A phenylalanine on a helix of coenzyme PQQ synthesis protein D (PqqD) from Eubacteriales marks the site considered here, among nonpolar neighbours, a stretch of strand and several acidic side chains. The binder is a nanobody of 125 residues. All structures and effects on binding are computed rather than measured, and may be mistaken.

The target sequence is: MEVKKQLVLREIAGDYALIPVGDTVIKNNGLFSLSETGARIWELLPQADGAEQLVDALLEEYDVDRETLSRDVDEFLEQLRQMEIL

The starting nanobody is: EVQLVESGGGLVQPGGSLRLSCAASGFTFSLNRMSWVRQAPGKGLEWIGRIDVRGGTKYNPSLKSLVTISRDNSKNTLYLQMNSLRAEDTATYYCAKGKGFFSINPGDIAGLYYWGQGTTVTVSS

Computed backbone of the complex, before any changes:
């Protein structure tokens, strides 16, 4: 999936911050940091062609229900789109 | 759909202990950070603490000695253990979570999108 902004991921105090680099601007609404799971999805984004491939990859790492995971992933990706990151 | 159902509230004497439960469904509980918040009668919301997916916790400093948050991912259940309860701990206690896999700053309630109905704890003689 294409990431439209130049962001670096850094672990800070048990959270994962997405830090803009260069002239990158992100709408600040208090949702810039990621949980550990969010950070893992972020690392997988460049390699995934869509939500289904992300879910497939995550199911190899986590023993969770596919249907509920798929809904959670869709919600996360929609938030990234609203922030114009995707 | 996300559902959070608190239980275990009731009447307890000062100095007593109580464990609250939050049954979770409709999302990947084991992959989500979970939070506890309370509201005393006639007061605003007070953040209690949160627990990460690997069990790391952070607490409101004023409540840190009173509370312990734990989770059982095999039961999709979040717990709040409360000890040495005082009359001022009388409140409705809520479990809550944010949207997706975003992190919410400690003490920040504004990012908690999904809430249970709450369970009421009354600390009285």
């Amino acid at each position: 999936m294409e990431v439209k902004k130049q962001l670096v991921l850094r672990e800070i105090a048990g959270d994962y911050a997405l830090i803009p680099v260069g002239d990158t601007v992100i709408k600040n609404n208090g949702l810039f940091s990621l949980s550990e799971t969010g950070a893992r999805i972020w690392e997988l984004l460049p390699q995934a062609d869509g939500a289904e491939q992300l879910v497939d990859a995550l199911l190899e790492e986590y023993d969770v229900d596919r249907e509920t995971l798929s809904r959670d992933v869709d919600e996360f990706l929609e938030q990234l789109r609203q922030m114009e990151i995707l | 759909e996300v559902q959070l159902v608190e239980s275990g509230g009731g009447l307890v004497q000062p100095g007593g202990s109580l464990r609250l439960s939050c049954a979770a469904s409709g999302f990947t509980f084991s992959l989500n950070r979970m939070s506890w918040v309370r509201q005393a009668p006639g007061k605003g919301l007070e953040w209690i603490g949160r627990i990460d997916v690997r069990g790391g916790t952070k607490y409101n400093p004023s409540l840190k000695s009173l509370v312990t948050i734990s989770r059982d991912n095999s039961k999709n259940t979040l717990y709040l253990q409360m000890n040495s309860l005082r009359a001022e701990d009388t409140a409705t206690y809520y479990c809550a979570k944010g949207k997706g896999f975003f992190s919410i700053n400690p003490g920040d309630i504004a990012g908690l999108y999904y809430w249970g109905q709450g369970t009421t704890v009354t600390v009285s003689s």

Numbering runs sequentially along each chain and follows no antibody scheme. Of the binder's three loops, CDR1 lies across target Thr37, Tyr62 and Val64, CDR2 faces target Asp15 and Glu36, and CDR3 reaches the helical phenylalanine, Phe76. The starting design is the initial running best.

The first mutant, Thr28→Leu, replaces a CDR1 threonine that rests on target Val64 and hydrogen-bonds to Asp72 through both backbone and side chain. With leucine in place, the binder is predicted to underperform the running best. No reliable pose emerges, but the missing hydroxyl is a plausible cause.

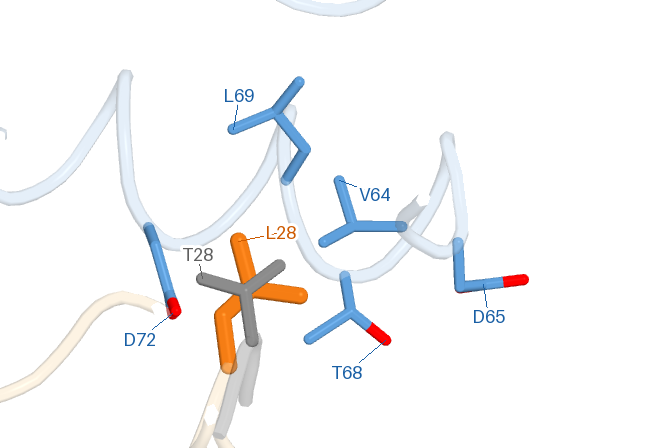
Thr28→Leu, with the old side chain in gray, the new in orange, and target residues including Val64 and Asp72 in blue. The close-ups each come from a single predicted structure, whose polar contacts are dashed; some don't hold up in repeat predictions, and the text doesn't count them.

Leu31→Lys alters a CDR1 residue that lies against target Thr37, Tyr62 and Val64 and hydrogen-bonds to Thr37 through its backbone. The model says this greatly weakens the interface. The lysine cannot be placed with confidence, although burying a charge on this largely nonpolar patch is likely to be costly.

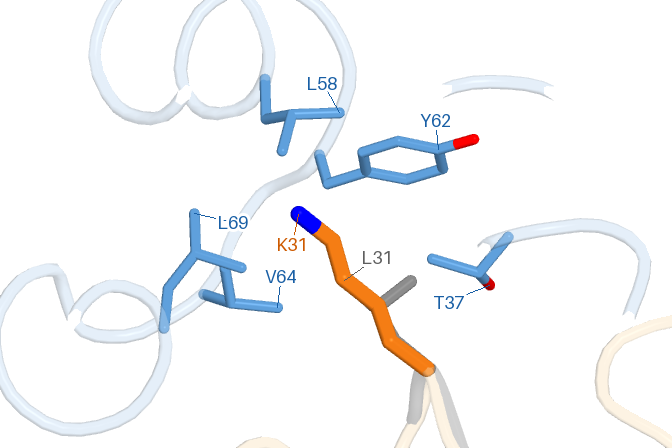
Leu31→Lys, laid onto the earlier design's pose, near target Thr37, Tyr62 and Val64.

In CDR2, Val53→Ile enlarges a side chain that leans on target Glu36. The predicted outcome, relative to the running best, is a gain, and Ile53 is carried forward. Isoleucine meets the same glutamate and no new partner, so the contacts do not explain the difference; the added carbon may simply fit more closely.

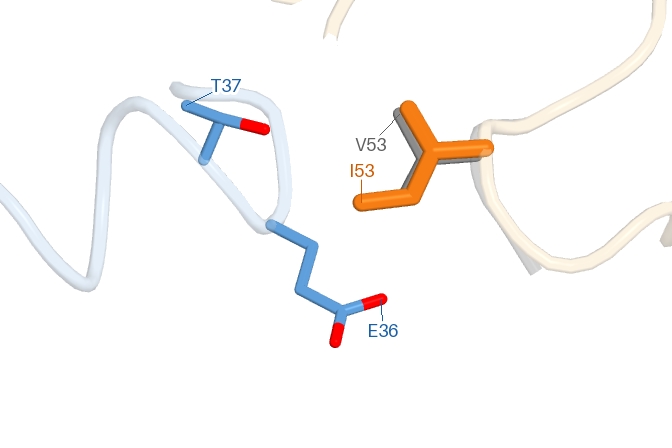
Val53→Ile beside target Glu36 and Thr37.

Thr28→Leu recurs on the Ile53 background, where the threonine keeps its earlier contacts and also hydrogen-bonds to target Thr68 and the backbone of Leu69. This mutant is expected to bind far worse. Its pose is again uncertain, but leucine cannot form side-chain hydrogen bonds, and here it may have more to replace.

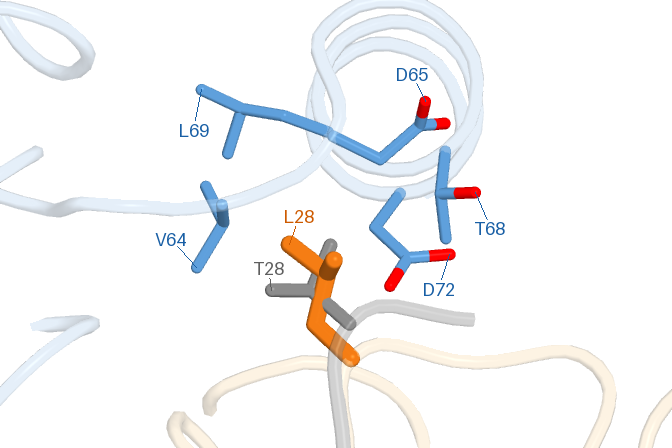
Thr28→Leu among target Val64, Thr68, Leu69 and Asp72.

Lys99→Gln removes a positive charge from CDR3, where the lysine lies along target Glu75 and Gln79. When it is introduced, predicted binding holds steady, and the running best keeps Lys99. The glutamine only grazes Gln79, while hydrogen bonds from binder Thr28 to target Thr68 and from binder Gly100 to target Glu75 disappear. These contacts apparently add little on balance.

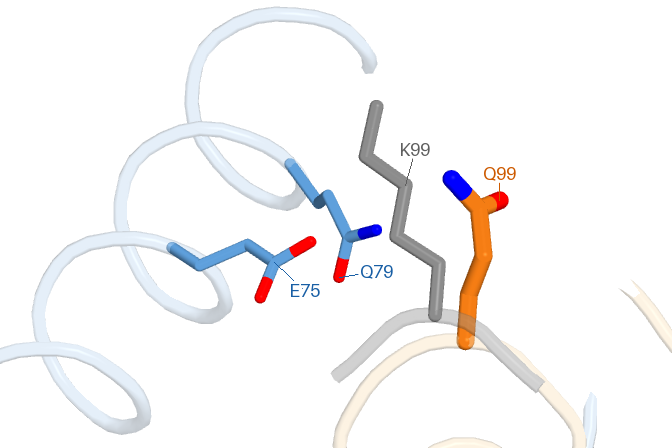
Lys99→Gln beside target Glu75 and Gln79.

Ile104→Thr changes a CDR3 residue that has no lasting contact with the target. In the model, this mutant performs better than the running best, so Thr104 joins Ile53. The threonine also makes no persistent contact, but the interface shifts elsewhere. Binder Arg33 gains a hydrogen bond to the backbone of target Gly14, contact with Ser35 and a salt bridge to Glu36. Meanwhile, binder Arg54 releases Glu36 and binder Thr28 loses its bond to Thr68. The benefit is presumably indirect, perhaps arising from the loop's conformation.

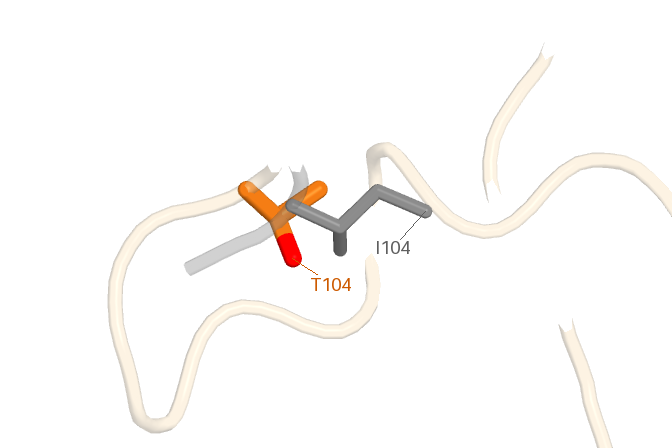
Ile104→Thr, with no target residue near enough to be drawn.

Leu31→Trp puts a large aromatic group where leucine meets target Thr37, Tyr62 and Val64. With tryptophan in place, the binder is computed to fall far short of the running best. No dependable pose is found. The indole may be too bulky, which would mean that hydrophobicity alone does not satisfy this patch.

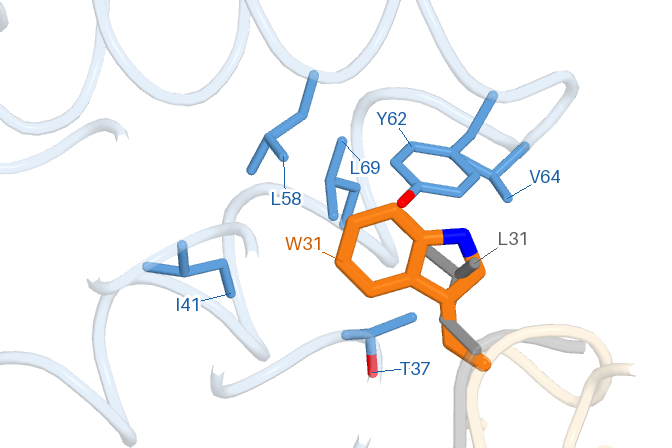
Leu31→Trp near target Thr37, Ile41, Tyr62 and Val64.

Phe101→His changes the CDR3 ring that nestles among target Thr37, Gly38, Ile41, Asp72 and Phe76, while its backbone hydrogen-bonds to Ser35. According to the model, the substitution severely weakens the interface. The bound arrangement is unresolved, but a smaller, more polar ring would probably fill this pocket poorly.

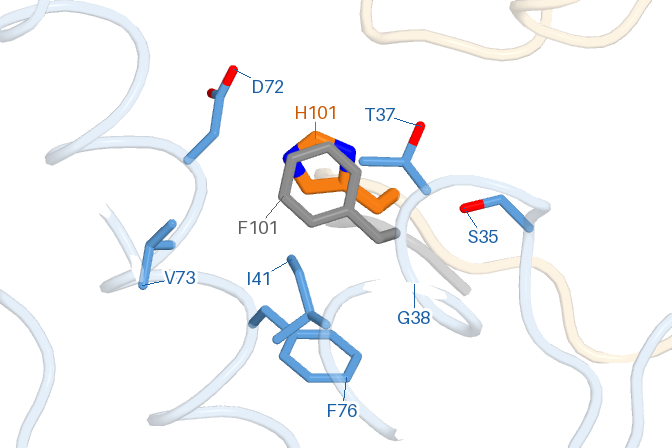
Phe101→His among target Ser35, Gly38, Ile41 and Phe76.

At the next position, Phe102→Leu replaces a ring that touches target Leu34, Phe76, Gln79, Leu80 and Met83. The computed outcome against the running best is a large loss. Leucine retains only Phe76 and Gln79, suggesting that it is too small to span this hydrophobic surface. Binder Arg33 also loses its recently acquired contacts, although binder Arg54 and Tyr114 settle against target Glu36 and Glu75, respectively.

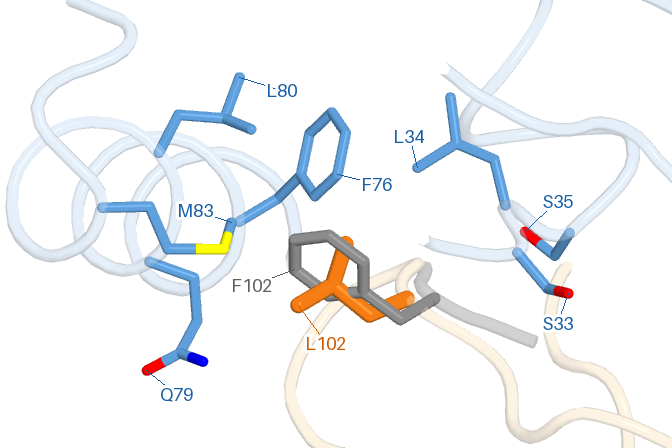
Phe102→Leu near target Leu34, Phe76, Gln79, Leu80 and Met83.

Phe102→Lys exchanges the same ring, lodged between target Leu34 and the Phe76 helix, for a flexible, charged chain. This mutant is predicted to bind much worse. Lysine touches only target Phe32, and binder Arg33 loses the same contacts as before. New polar interactions from binder Thr28, Arg54 and Lys99 apparently cannot compensate for the vacated hydrophobic surface.

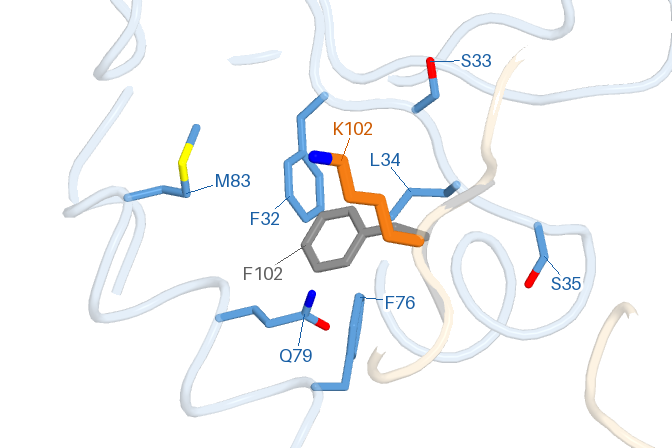
Phe102→Lys near target Phe32, Leu34, Phe76 and Met83.

Phe101→Asn substitutes a short amide for the ring seated against target Gly38, Ile41 and Phe76. When it enters the running best, modelled binding declines sharply. There is no trustworthy pose to inspect, but asparagine, like histidine, may be both too short and too polar for the pocket.

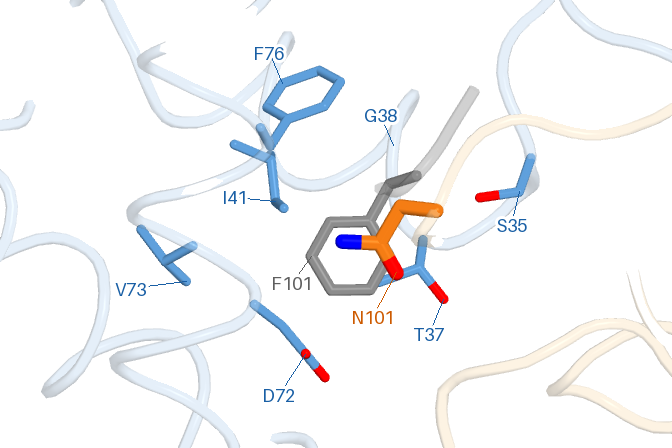
Phe101→Asn among target Thr37, Gly38, Ile41 and Phe76.

Arg33→Asn removes a CDR1 arginine that forms salt bridges with target Asp15 and Glu36, hydrogen-bonds to the Gly14 backbone and touches Ser35. Against the target, the mutant is predicted to perform better than the running best, and Asn33 is retained alongside Ile53 and Thr104. Asparagine merely brushes Ser35. However, binder Arg54 regains its packing and salt bridge with Glu36, binder Lys99 hydrogen-bonds to target Gln79, and binder Asp52 no longer sits near the like charge of Glu36. Better charge pairing around that glutamate may outweigh what the arginine provided.

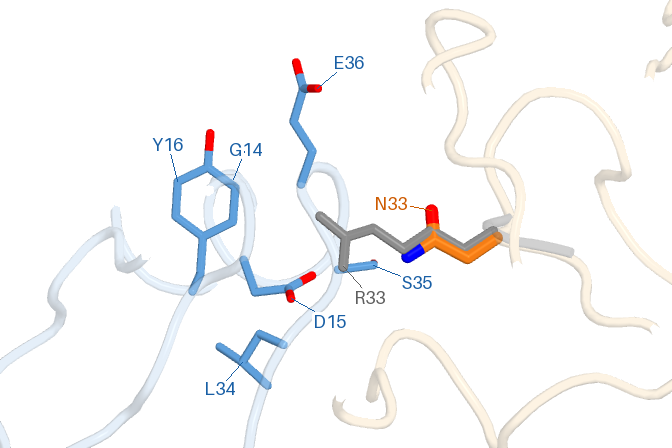
Arg33→Asn near target Gly14, Asp15, Ser35 and Glu36.

Phe101→Met is made on this new background, where the ring touches target Val73 as well as its earlier partners. With methionine in place, the binder is expected to underperform the running best. Methionine preserves the backbone bonds to target Ser35 and all the packing partners except Val73, and binder Thr28 regains its bond to target Thr68. A flexible nonpolar chain seems to imitate the ring only in part.

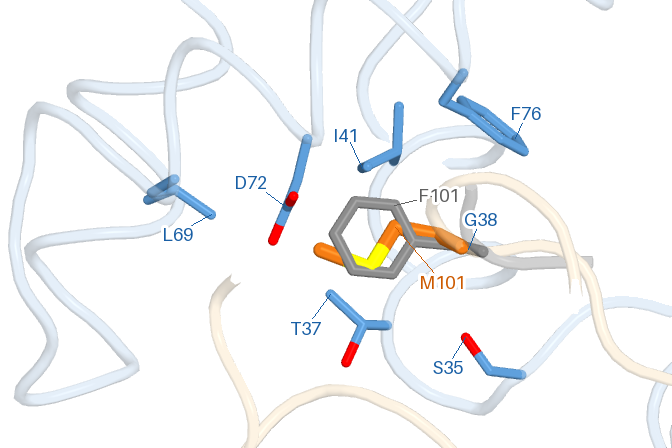
Phe101→Met among target Ser35, Ile41, Asp72 and Phe76.

Leu31→Thr shortens the side chain that covers target Thr37, Tyr62 and Val64. The model indicates a greatly weakened interface. Threonine keeps the backbone hydrogen bond and still meets Thr37 and Tyr62, but no longer reaches Val64. Together with the lysine and tryptophan mutants, this suggests that the patch selects for both size and nonpolar character.

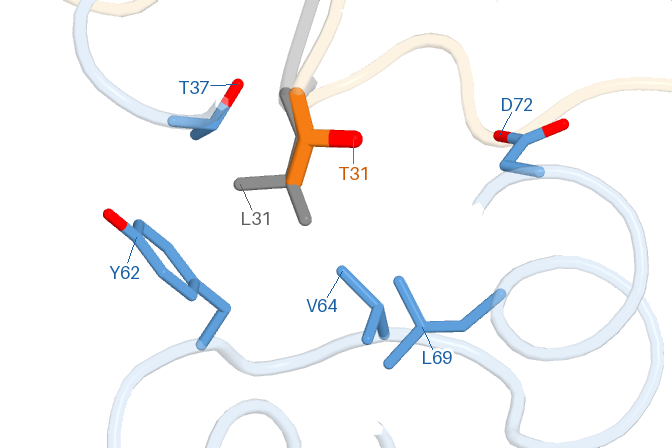
Leu31→Thr beside target Thr37, Tyr62 and Val64.

Phe101→Gln places an amide where the ring reaches target Ile41, Val73 and Phe76. On its introduction, predicted binding declines. Glutamine keeps the backbone bonds and adds a side-chain hydrogen bond to target Ser35, but gives up Ile41, Asp72 and Val73, and the extra bond seems not to repay the lost packing. Length and flexibility may explain why glutamine and methionine cost less than histidine and asparagine, although the backgrounds also differ.

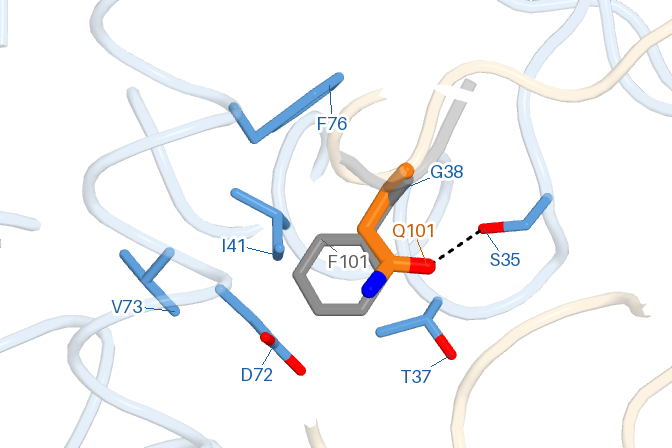
Phe101→Gln among target Ser35, Thr37, Gly38 and Phe76.

Arg54→Trp replaces the CDR2 arginine that lies against target Glu36 and forms a salt bridge with it. In the model, the mutant performs worse than the running best. Tryptophan still touches Glu36 and hydrogen-bonds to it, but a neutral donor is probably a weaker partner for the carboxylate. Hydrogen bonds from binder Lys99 to target Gln79 and from binder Gly100 to target Glu75 are also lost.

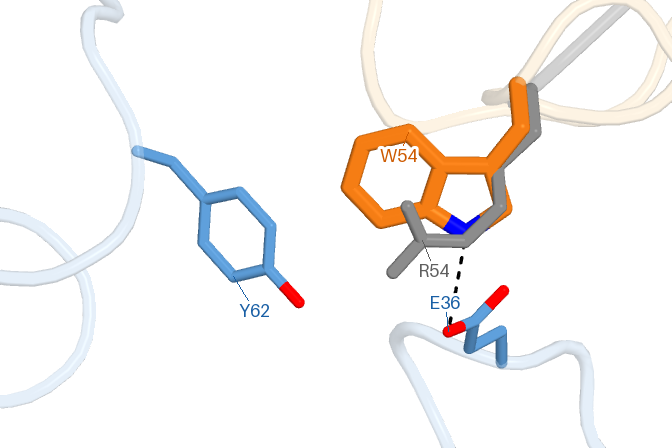
Arg54→Trp beside target Glu36 and Tyr62.

The best design overall is Arg33→Asn/Val53→Ile/Ile104→Thr. It is predicted to bind far better than the starting nanobody, with moderate confidence in the modelled interface.

Its sequence is: EVQLVESGGGLVQPGGSLRLSCAASGFTFSLNNMSWVRQAPGKGLEWIGRIDIRGGTKYNPSLKSLVTISRDNSKNTLYLQMNSLRAEDTATYYCAKGKGFFSTNPGDIAGLYYWGQGTTVTVSS

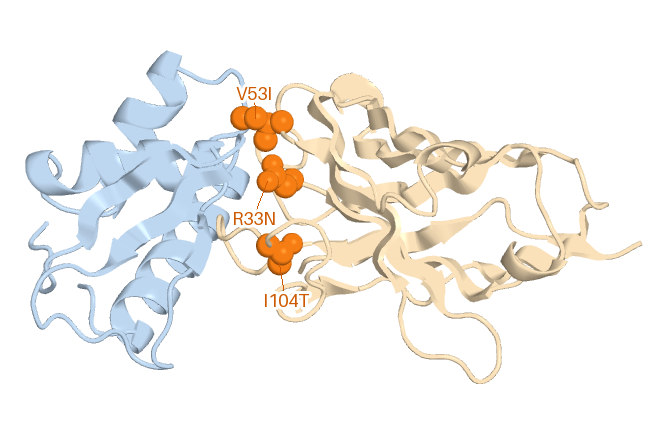
The whole final complex, with the target in pale blue, the binder in pale orange and the side chains that differ from the start as orange spheres.

The predictions favour a binder whose interface rests on Phe101, Phe102 and Leu31. The phenylalanines cover the hydrophobic surfaces around target Phe76, while the backbones of binder Phe101 and Ser103 pair with target Ser35 and Ser33. Binder position 31 is best served by a medium-sized aliphatic chain that reaches target Val64. Every smaller, polar, charged or bulkier replacement tried at these anchors lowers predicted binding, and such changes are best avoided.

Around this core, the models prefer a hydrogen-bonding threonine to leucine at binder position 28, near target Asp72, and favour isoleucine at 53 and arginine at 54 against target Glu36. Binder position 99 accepts lysine or glutamine. Small, neutral polar residues are preferred at binder positions 33 and 104, although neither makes much contact, which suggests that a side chain here should be judged by its effect on neighbouring interactions as well as by its own.